The site on this recombinase domain-containing protein from Rhodococcus sp. KBW08 posed a problem of mixed chemistry: a nanobody had to cover exposed hydrocarbon on a largely helical surface while accommodating the arginines, glutamates and other polar groups around it. All complexes described here were computer models, and every binding outcome was predicted from them rather than measured.

Target: MLCPRPVLCRILVLRNTGRTMQYICDELNDEGIRTPAGKAVWRRNTISRLLKTAAAGEIRKELRMPECISIFGGDVLQEGGERLAA

Starting nanobody: QVQLQESGGGLVQAGGSLRLSCTASGRTFEVYNMGWFRQAPGKDREFVAAINPFGRTTDNAGSVKGRFTISRDNAKNTVYLQMNSLKPEDTAVYYCAAVQVGYTMTLENFQYWGQGTQVTVSS

The two are predicted to dock like this:
């Protein structure tokens, strides 16, 4: 089951800002957002799996999260695939 | 539910500066793109600037390019618009708006809006 893009984006941002997996579950449950499998309750292992998906990796690049834009210890790509210095 | 409250508007002379603030409550602020729009009397609401949760900004509207700077402080649930070199044509009601990450930052997609704050620039 595919996670809707807005839901996955929200999970990624909350995790990147330091929120716990349980906090993220509570937020999604309070809003009544169903899991990708259609269940009413989000669990921490569901959050953990979604964070490891290829879709999550692509969204991290799109949002330019710190690990995608850092040059300290790695390369940074711009749109189009070219390497850039920070 | 996200409630947005603008502040910092007022009367300022041309060439002056003003800083608008918008404080959010209700939902987790860091999952929202924040934006500023403005509406002058008799005109359509116009995009001014937007900023994502990580501090990345859109290009500003051409009419304010180089003069206005958007910023945010996630710890204070606040977004700012620093307005410099103000002109009479900047006179408008300025609106703070929010749209959750993952949606395109367009007028029709912004989900939450403040009531607006008046900025008046005199000659």

Numbering runs sequentially along each chain, not by an antibody scheme. At the start, the binder's CDR1 lay against target Leu14, Thr17 and nearby charges, CDR2 reached Val13 and Leu63, and CDR3 met Pro6, Cys9 and Arg10. Below, changed residues always belong to the binder, and the partners they touch belong to the target.

The first candidate put lysine in place of Arg27 in CDR1 and tryptophan in place of Arg56 in CDR2. Arg27 had paired with Glu31 but sat near the like charge of Arg10; Arg56 had rested on Ile69. Predicted affinity increased, and both changes were kept. In a shifted pose, the lysine only grazed Glu31 and the tryptophan lay against Arg64 and Glu79. Less repulsion or the broad indole surface might have helped.

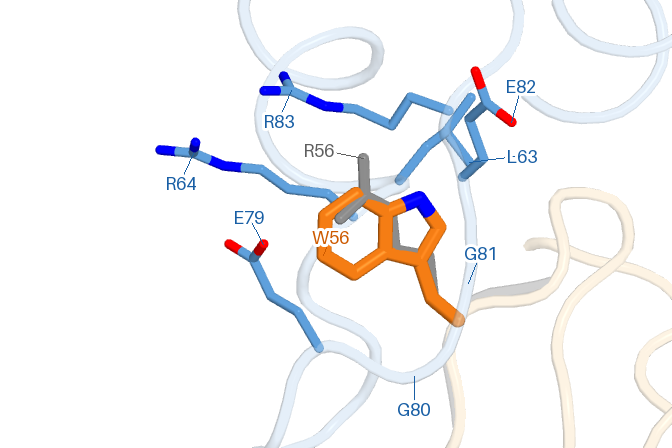
Tryptophan in place of Arg56 near target Arg64 and Glu79, with the old binder overlaid on the new pose, the old side chain gray, the new orange and target residues blue. The close-ups each come from a single predicted structure, whose polar contacts are dashed; the text counts only contacts that most of the models share.

Next came asparagine in place of Thr28, tyrosine in place of Phe54 and valine in place of Trp56. The threonine had hydrogen-bonded to Glu27, the phenylalanine had covered Val13, Asn16 and Leu63, and the tryptophan had touched Arg64 and Glu79. Predicted affinity increased greatly, and all three were carried forward. The pose moved: Asn28 touched Leu14 and bonded to both Tyr23 and Glu27, Tyr54 added Arg64, and Val56 met Arg64 and Pro66. Binder Lys27 gained a salt bridge to target Glu27. The richer polar network plausibly outweighed some packing lost elsewhere, though no single change could be credited.

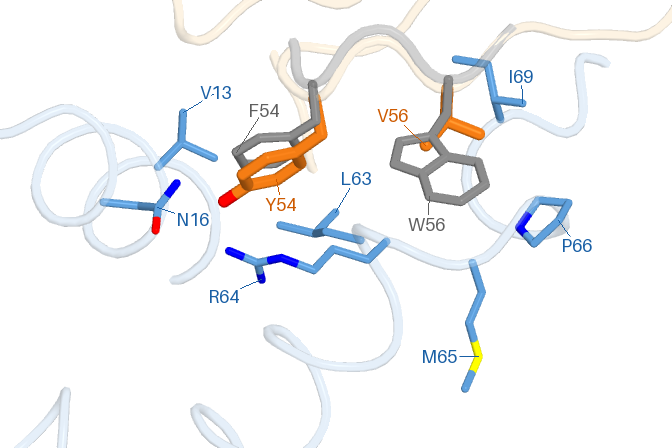
Tyrosine in place of Phe54 and valine in place of Trp56, overlaid near target Val13, Asn16, Leu63, Arg64 and Pro66.

The third candidate had serine in place of Tyr54, arginine in place of Thr58 and isoleucine in place of Leu107. The tyrosine had spanned Val13, Asn16, Leu63 and Arg64, Thr58 had touched Ile69, and Leu107 had no lasting partner. Predicted affinity decreased, so these were dropped. In an altered pose, Ser54 retained only Leu63, bonding to its backbone, Arg58 bonded to the backbone of Pro66 and Ile69, and Ile107 stayed clear. The new bonds apparently could not repay the lost ring.

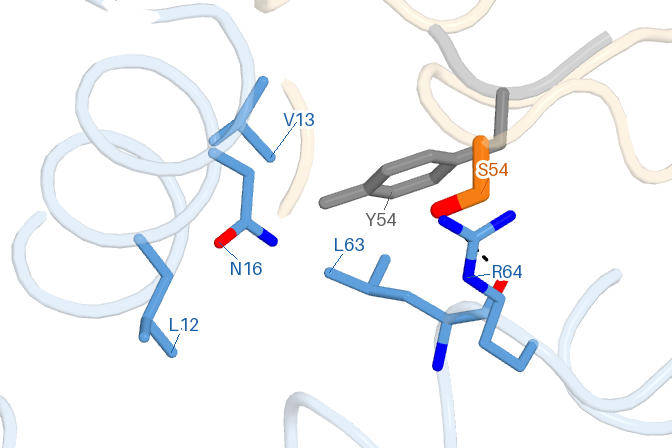
Serine in place of Tyr54, with target Val13, Asn16, Leu63 and Arg64.

Another candidate placed serine in place of Gly55 and valine in place of Thr57, CDR2 positions whose only contact was the threonine brushing Ile69. Predicted affinity increased, making this the best design so far. The pose shifted, but neither new residue held on to the target, so their contacts did not explain the gain. An effect on loop shape was one possibility.

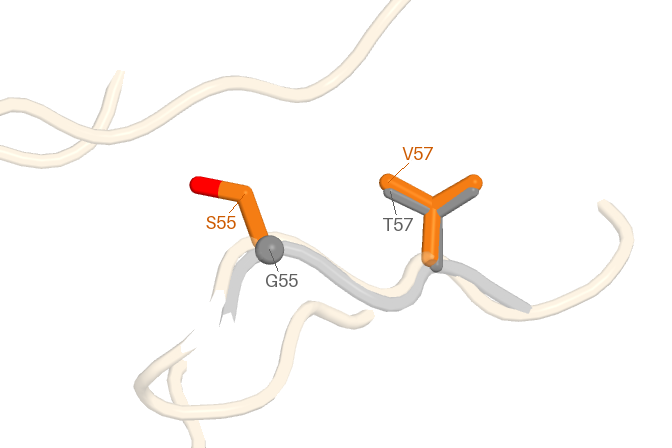
Serine in place of Gly55 and valine in place of Thr57, overlaid, with no target residue near enough to draw.

Phenylalanine in place of Tyr54 was then paired with methionine in place of Gln100 in CDR3. The tyrosine now lay against Val13, Asn16, Leu63, Met65 and Pro66 and hydrogen-bonded to Asn16; the glutamine bonded to Arg10 and the Pro6 backbone. The result was a decrease in predicted affinity. Both replacements preserved packing but lost those hydrogen bonds, and binder Asn28 lost its bond to Arg19. Shape without the polar groups seemed insufficient.

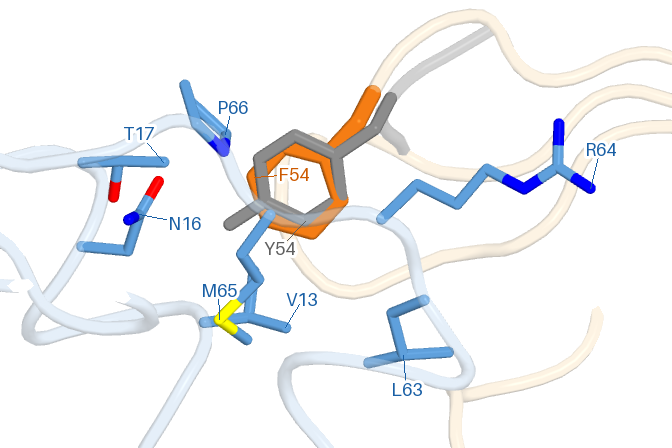
Phenylalanine in place of Tyr54 among target Val13, Asn16, Leu63, Met65 and Pro66.

The sixth candidate again used phenylalanine in place of Tyr54, the partner of Asn16, with glutamine in place of Gly102 and arginine in place of Tyr103. The glycine had skimmed Arg5, Pro6 and Cys9, and Tyr103 had rested on Pro6. Predicted affinity decreased sharply, and no reliable pose emerged. Since earlier designs had docked with Phe54, suspicion fell on added bulk and positive charge beside an arginine-bearing helix.

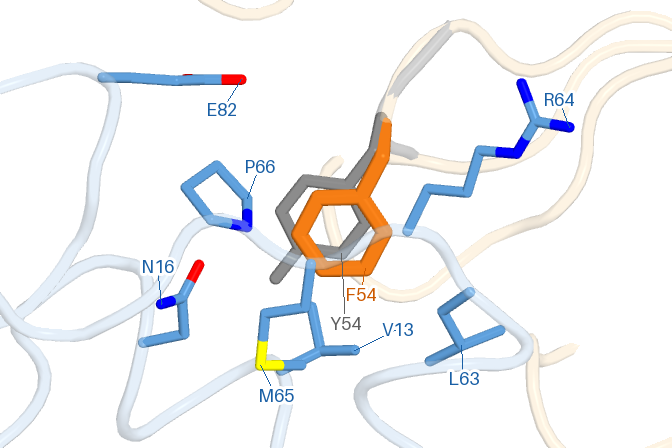
Phenylalanine in place of Tyr54, laid onto the earlier pose near target Val13, Asn16 and Leu63.

Histidine in place of Tyr54 and isoleucine in place of Gln100 altered the residues bonded to Asn16 and Arg10, respectively. Predicted affinity decreased greatly, with the binder's placement left uncertain. Histidine is shorter and more polar than tyrosine, and isoleucine has no side-chain hydrogen-bonding group, so two anchors may have weakened together.

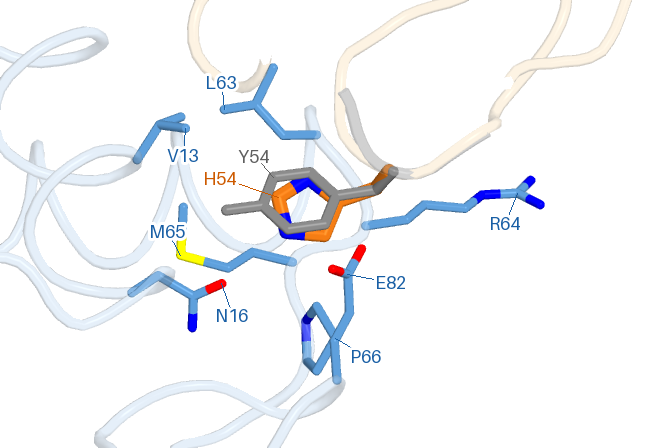
Histidine in place of Tyr54, laid onto the earlier pose near target Asn16, Leu63 and Met65.

The following candidate carried arginine in place of Val31 in CDR1 and glutamate in place of Tyr54. The valine had covered Val13 and Leu14, and the tyrosine the adjoining patch around Leu63. A large decrease in predicted affinity followed, without a dependable model of the complex. Burying charges against these greasy side chains would probably cost too much lost hydration.

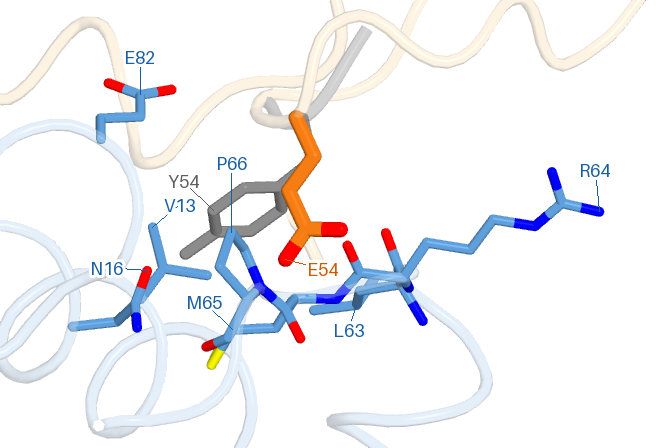
Glutamate in place of Tyr54, laid onto the earlier pose near target Val13, Leu63 and Arg64.

All three loops changed with isoleucine in place of Asn28, arginine in place of Tyr54 and serine in place of Val101. Asn28 had bonded to Arg19, Tyr23 and Glu27, Tyr54 to Asn16, and Val101 had touched Cys9. Predicted affinity decreased steeply, and the docking was unresolved. A likely reading was mismatched polarity: hydrocarbon where hydrogen bonds had been, and polar groups on largely nonpolar surfaces.

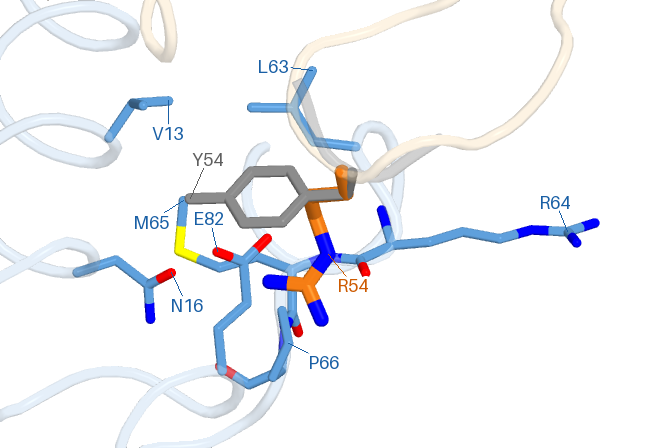
Arginine in place of Tyr54, laid onto the earlier pose near target Asn16, Leu63 and Arg64.

The tenth candidate had glutamine in place of Glu30 and alanine in place of Val56. The CDR1 glutamate had lain across Val13 and Leu14, hydrogen-bonded to Thr17 and formed a salt bridge with Arg19; the valine had touched Arg64. Predicted affinity decreased markedly. The pose moved, and Gln30 merely touched Thr17, while Ala56 still reached Arg64. Since glutamine is nearly glutamate's shape, the missing charge was the likelier cause.

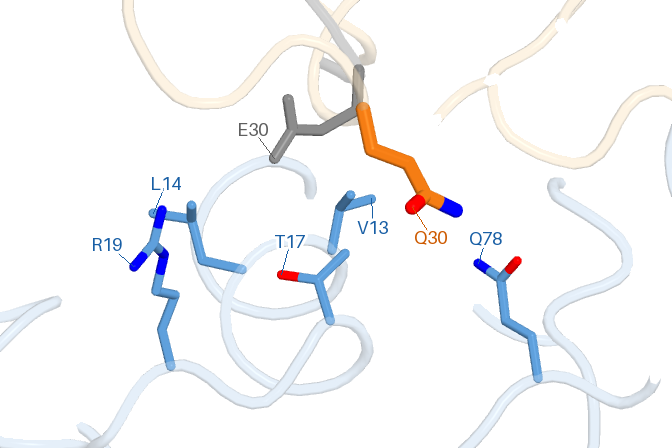
Glutamine in place of Glu30, with target Val13, Leu14, Thr17 and Arg19.

Within CDR2, tyrosine in place of Asn52 accompanied asparagine in place of Pro53. Asn52 had hydrogen-bonded to the Leu63 backbone, while the proline had no persistent contact. Here predicted affinity decreased greatly. In the shifted complex, Tyr52 found no partner, Asn53 only brushed Val13, and binder Tyr54 left Val13 and Asn16. The original pair may have held that ring in position.

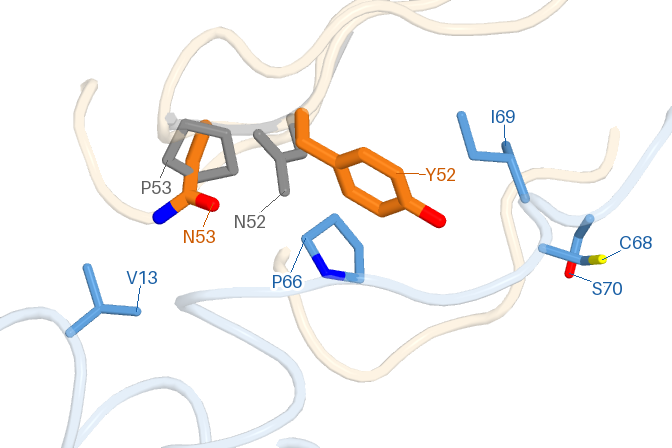
Tyrosine in place of Asn52 and asparagine in place of Pro53, overlaid near target Val13, Pro66 and Ile69.

Tyrosine in place of Asn28 came with arginine in place of Tyr54, changing the residues that engaged the Arg19, Tyr23 and Glu27 cluster and the patch around Leu63. The decrease in predicted affinity was large, and no trustworthy pose was found. A bulky ring might not have fitted the cluster, and the arginine would have sat near the like charge of Arg64.

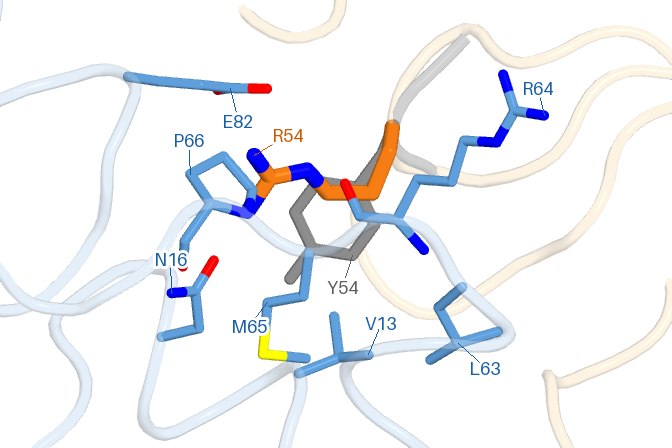
Arginine in place of Tyr54, laid onto the earlier pose near target Val13, Arg64 and Met65.

The next candidate put threonine in place of Pro53, which stood clear of the target, and phenylalanine in place of Val101, which touched Cys9. Predicted affinity decreased substantially. Thr53 grazed Leu63, and Phe101 reached Cys9, Val13, Ile59 and Leu63, but the pose moved and binder Asn28 lost Arg19 and its packing on Tyr23. Extra contact in one loop seemed to come at another's expense.

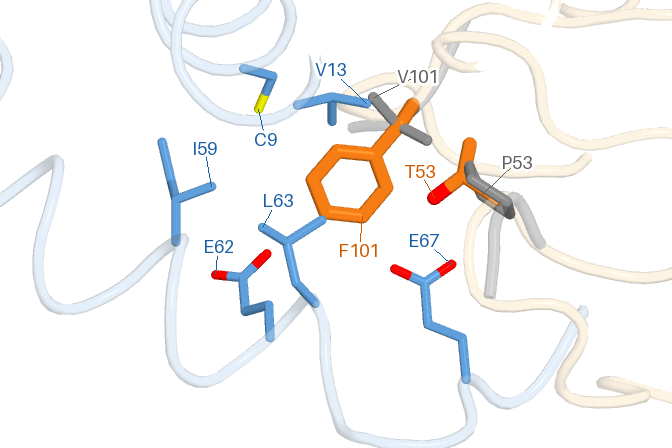
Phenylalanine in place of Val101 and threonine in place of Pro53, overlaid near target Cys9, Val13, Ile59 and Leu63.

Three smaller side chains followed: serine in place of Asn52, alanine in place of Val101 and histidine in place of Tyr103. The originals had engaged the Leu63 backbone, Cys9 and Pro6, respectively. Predicted affinity showed a large decrease. Ser52 lost the hydrogen bond and Ala101 only skimmed Pro6 and Cys9, although His103 stayed on Pro6. The first two were probably too short to reach properly.

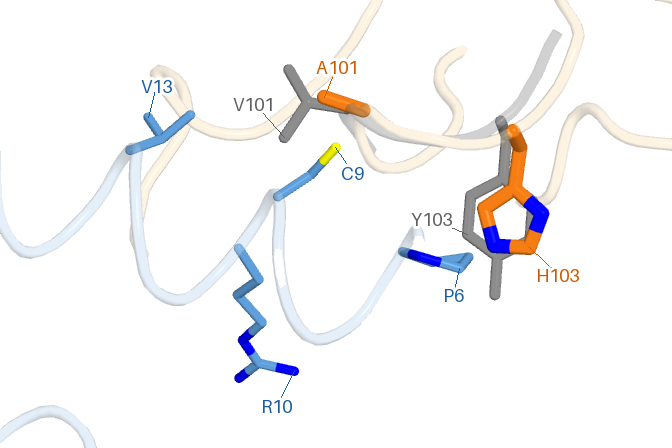
Alanine in place of Val101 and histidine in place of Tyr103, with target Pro6, Cys9, Arg10 and Val13.

The fifteenth candidate used isoleucine in place of Tyr54, which covered the Leu63 patch, and threonine in place of Gly102, which skimmed Arg5, Pro6 and Cys9. Predicted affinity decreased strongly, and the binder could not be placed with confidence. Isoleucine lacks tyrosine's flat face and hydroxyl, and a branched threonine may have crowded the helix.

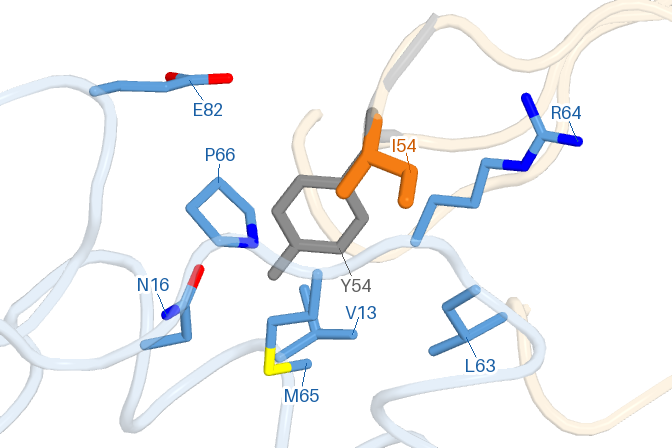
Isoleucine in place of Tyr54, laid onto the earlier pose near target Val13, Asn16 and Leu63.

Histidine in place of Glu30 and alanine in place of Tyr103 changed the partners of Arg19 and Pro6. This brought a steep decrease in predicted affinity. His30 touched only Thr17, Ala103 lost the target, and binder Asn28 no longer bonded to Arg19. As with glutamine, the result suggested that position 30 needed its carboxylate, though the missing ring could also have contributed.

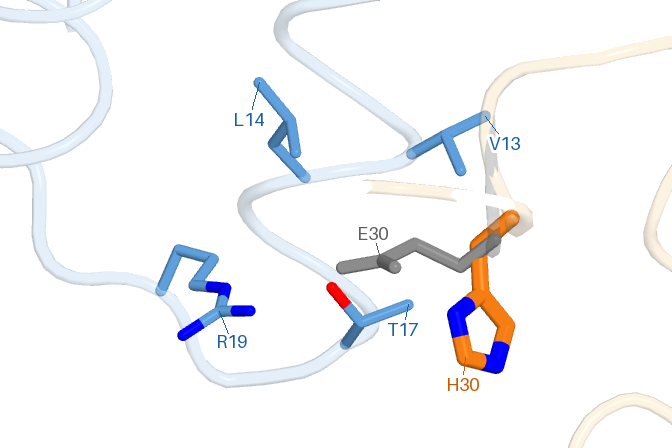
Histidine in place of Glu30, with target Val13, Leu14, Thr17 and Arg19.

Another candidate had tyrosine in place of Pro53, which had no steady partner, and tryptophan in place of Val101, the contact for Cys9. Predicted affinity decreased greatly, leaving no credible pose. Two large rings may have overfilled the space beside the helix, and removing proline could have loosened CDR2.

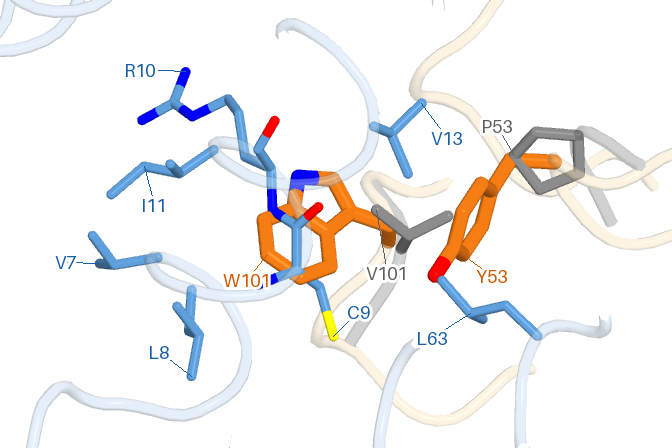
Tryptophan in place of Val101 and tyrosine in place of Pro53, laid onto the earlier pose near target Cys9, Arg10, Val13 and Leu63.

Arginine in place of Lys27 and arginine in place of Asn28 were combined with phenylalanine in place of Tyr54. The lysine had paired with target Glu27, the asparagine had bonded to Arg19, Tyr23 and Glu27, and the tyrosine to Asn16. Predicted affinity decreased by a wide margin. In a shifted pose, Arg28 took over the salt bridge and kept Tyr23, but lost Arg19 and Leu14; Arg27 scarcely reached Glu27. Phe54 lacked the Asn16 bond, and binder Glu30 and Val31 left Val13. Rearranging the charges apparently unseated CDR1.

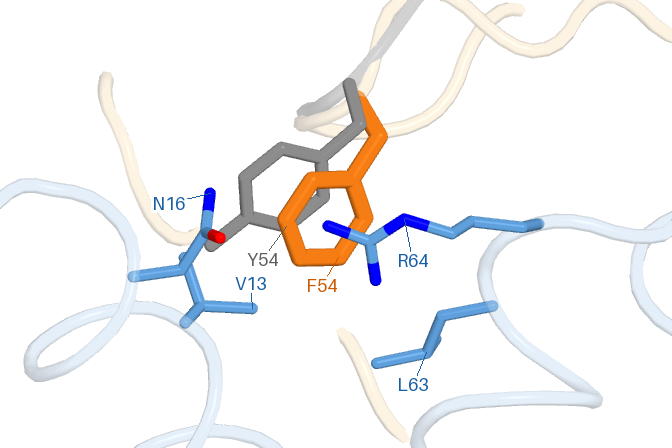
Phenylalanine in place of Tyr54, overlaid near target Val13, Asn16, Leu63 and Arg64.

Asparagine in place of Lys27 and tryptophan in place of Tyr54 again changed the partners of target Glu27 and Asn16. The predicted affinity decrease was large. The pose moved, Asn27 made no lasting contact, and Trp54 kept the hydrophobic partners but lost Asn16. A larger ring seemingly could not make up for the missing salt bridge and hydrogen bond.

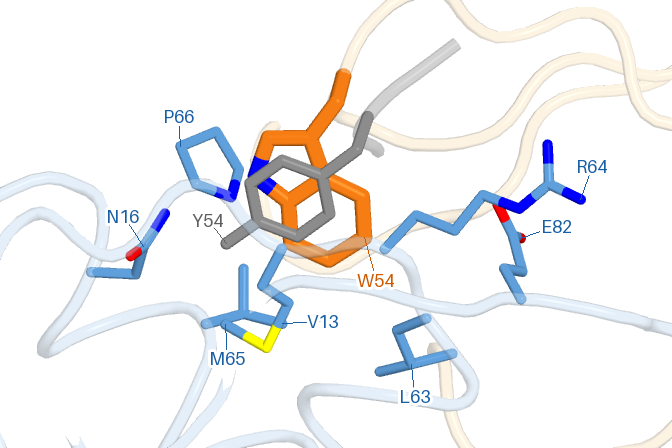
Tryptophan in place of Tyr54 among target Val13, Asn16, Leu63, Met65 and Pro66.

The best design overall was therefore the fourth candidate, carrying Lys27, Asn28, Tyr54, Ser55, Val56 and Val57. Its interface was modelled with confidence, and its predicted affinity was far above that of the starting nanobody.

Final nanobody: QVQLQESGGGLVQAGGSLRLSCTASGKNFEVYNMGWFRQAPGKDREFVAAINPYSVVTDNAGSVKGRFTISRDNAKNTVYLQMNSLKPEDTAVYYCAAVQVGYTMTLENFQYWGQGTQVTVSS

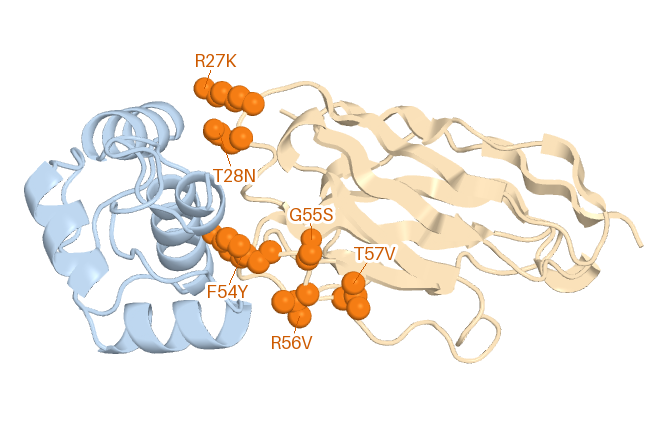
The whole final complex, with the target pale blue, the binder pale orange and side chains that differ from the start as orange spheres.

Because changes always came in groups, preferences at single positions remained inferences. In CDR1, the predictions favored lysine at 27 for target Glu27, a compact amide at 28 for Arg19, Tyr23 and Glu27, a carboxylate at 30 for Thr17 and Arg19, and a small hydrophobe at 31 over Val13 and Leu14. In CDR2, they favored asparagine at 52 for the Leu63 backbone, proline at 53, valine at 56 against Arg64, and tyrosine at 54, whose ring covered the hydrophobic patch while it hydrogen-bonded to Asn16. Serine at 55 and valine at 57 were favored together despite making no steady contact. In CDR3, the preference was for glutamine at 100 to bond with Arg10 and the Pro6 backbone, valine at 101 against Cys9, glycine at 102, and a ring at 103 over Pro6. The predictions argued against putting charge on the hydrophobic patches, removing the polar partners around them, or adding bulk beside the helix at Cys9.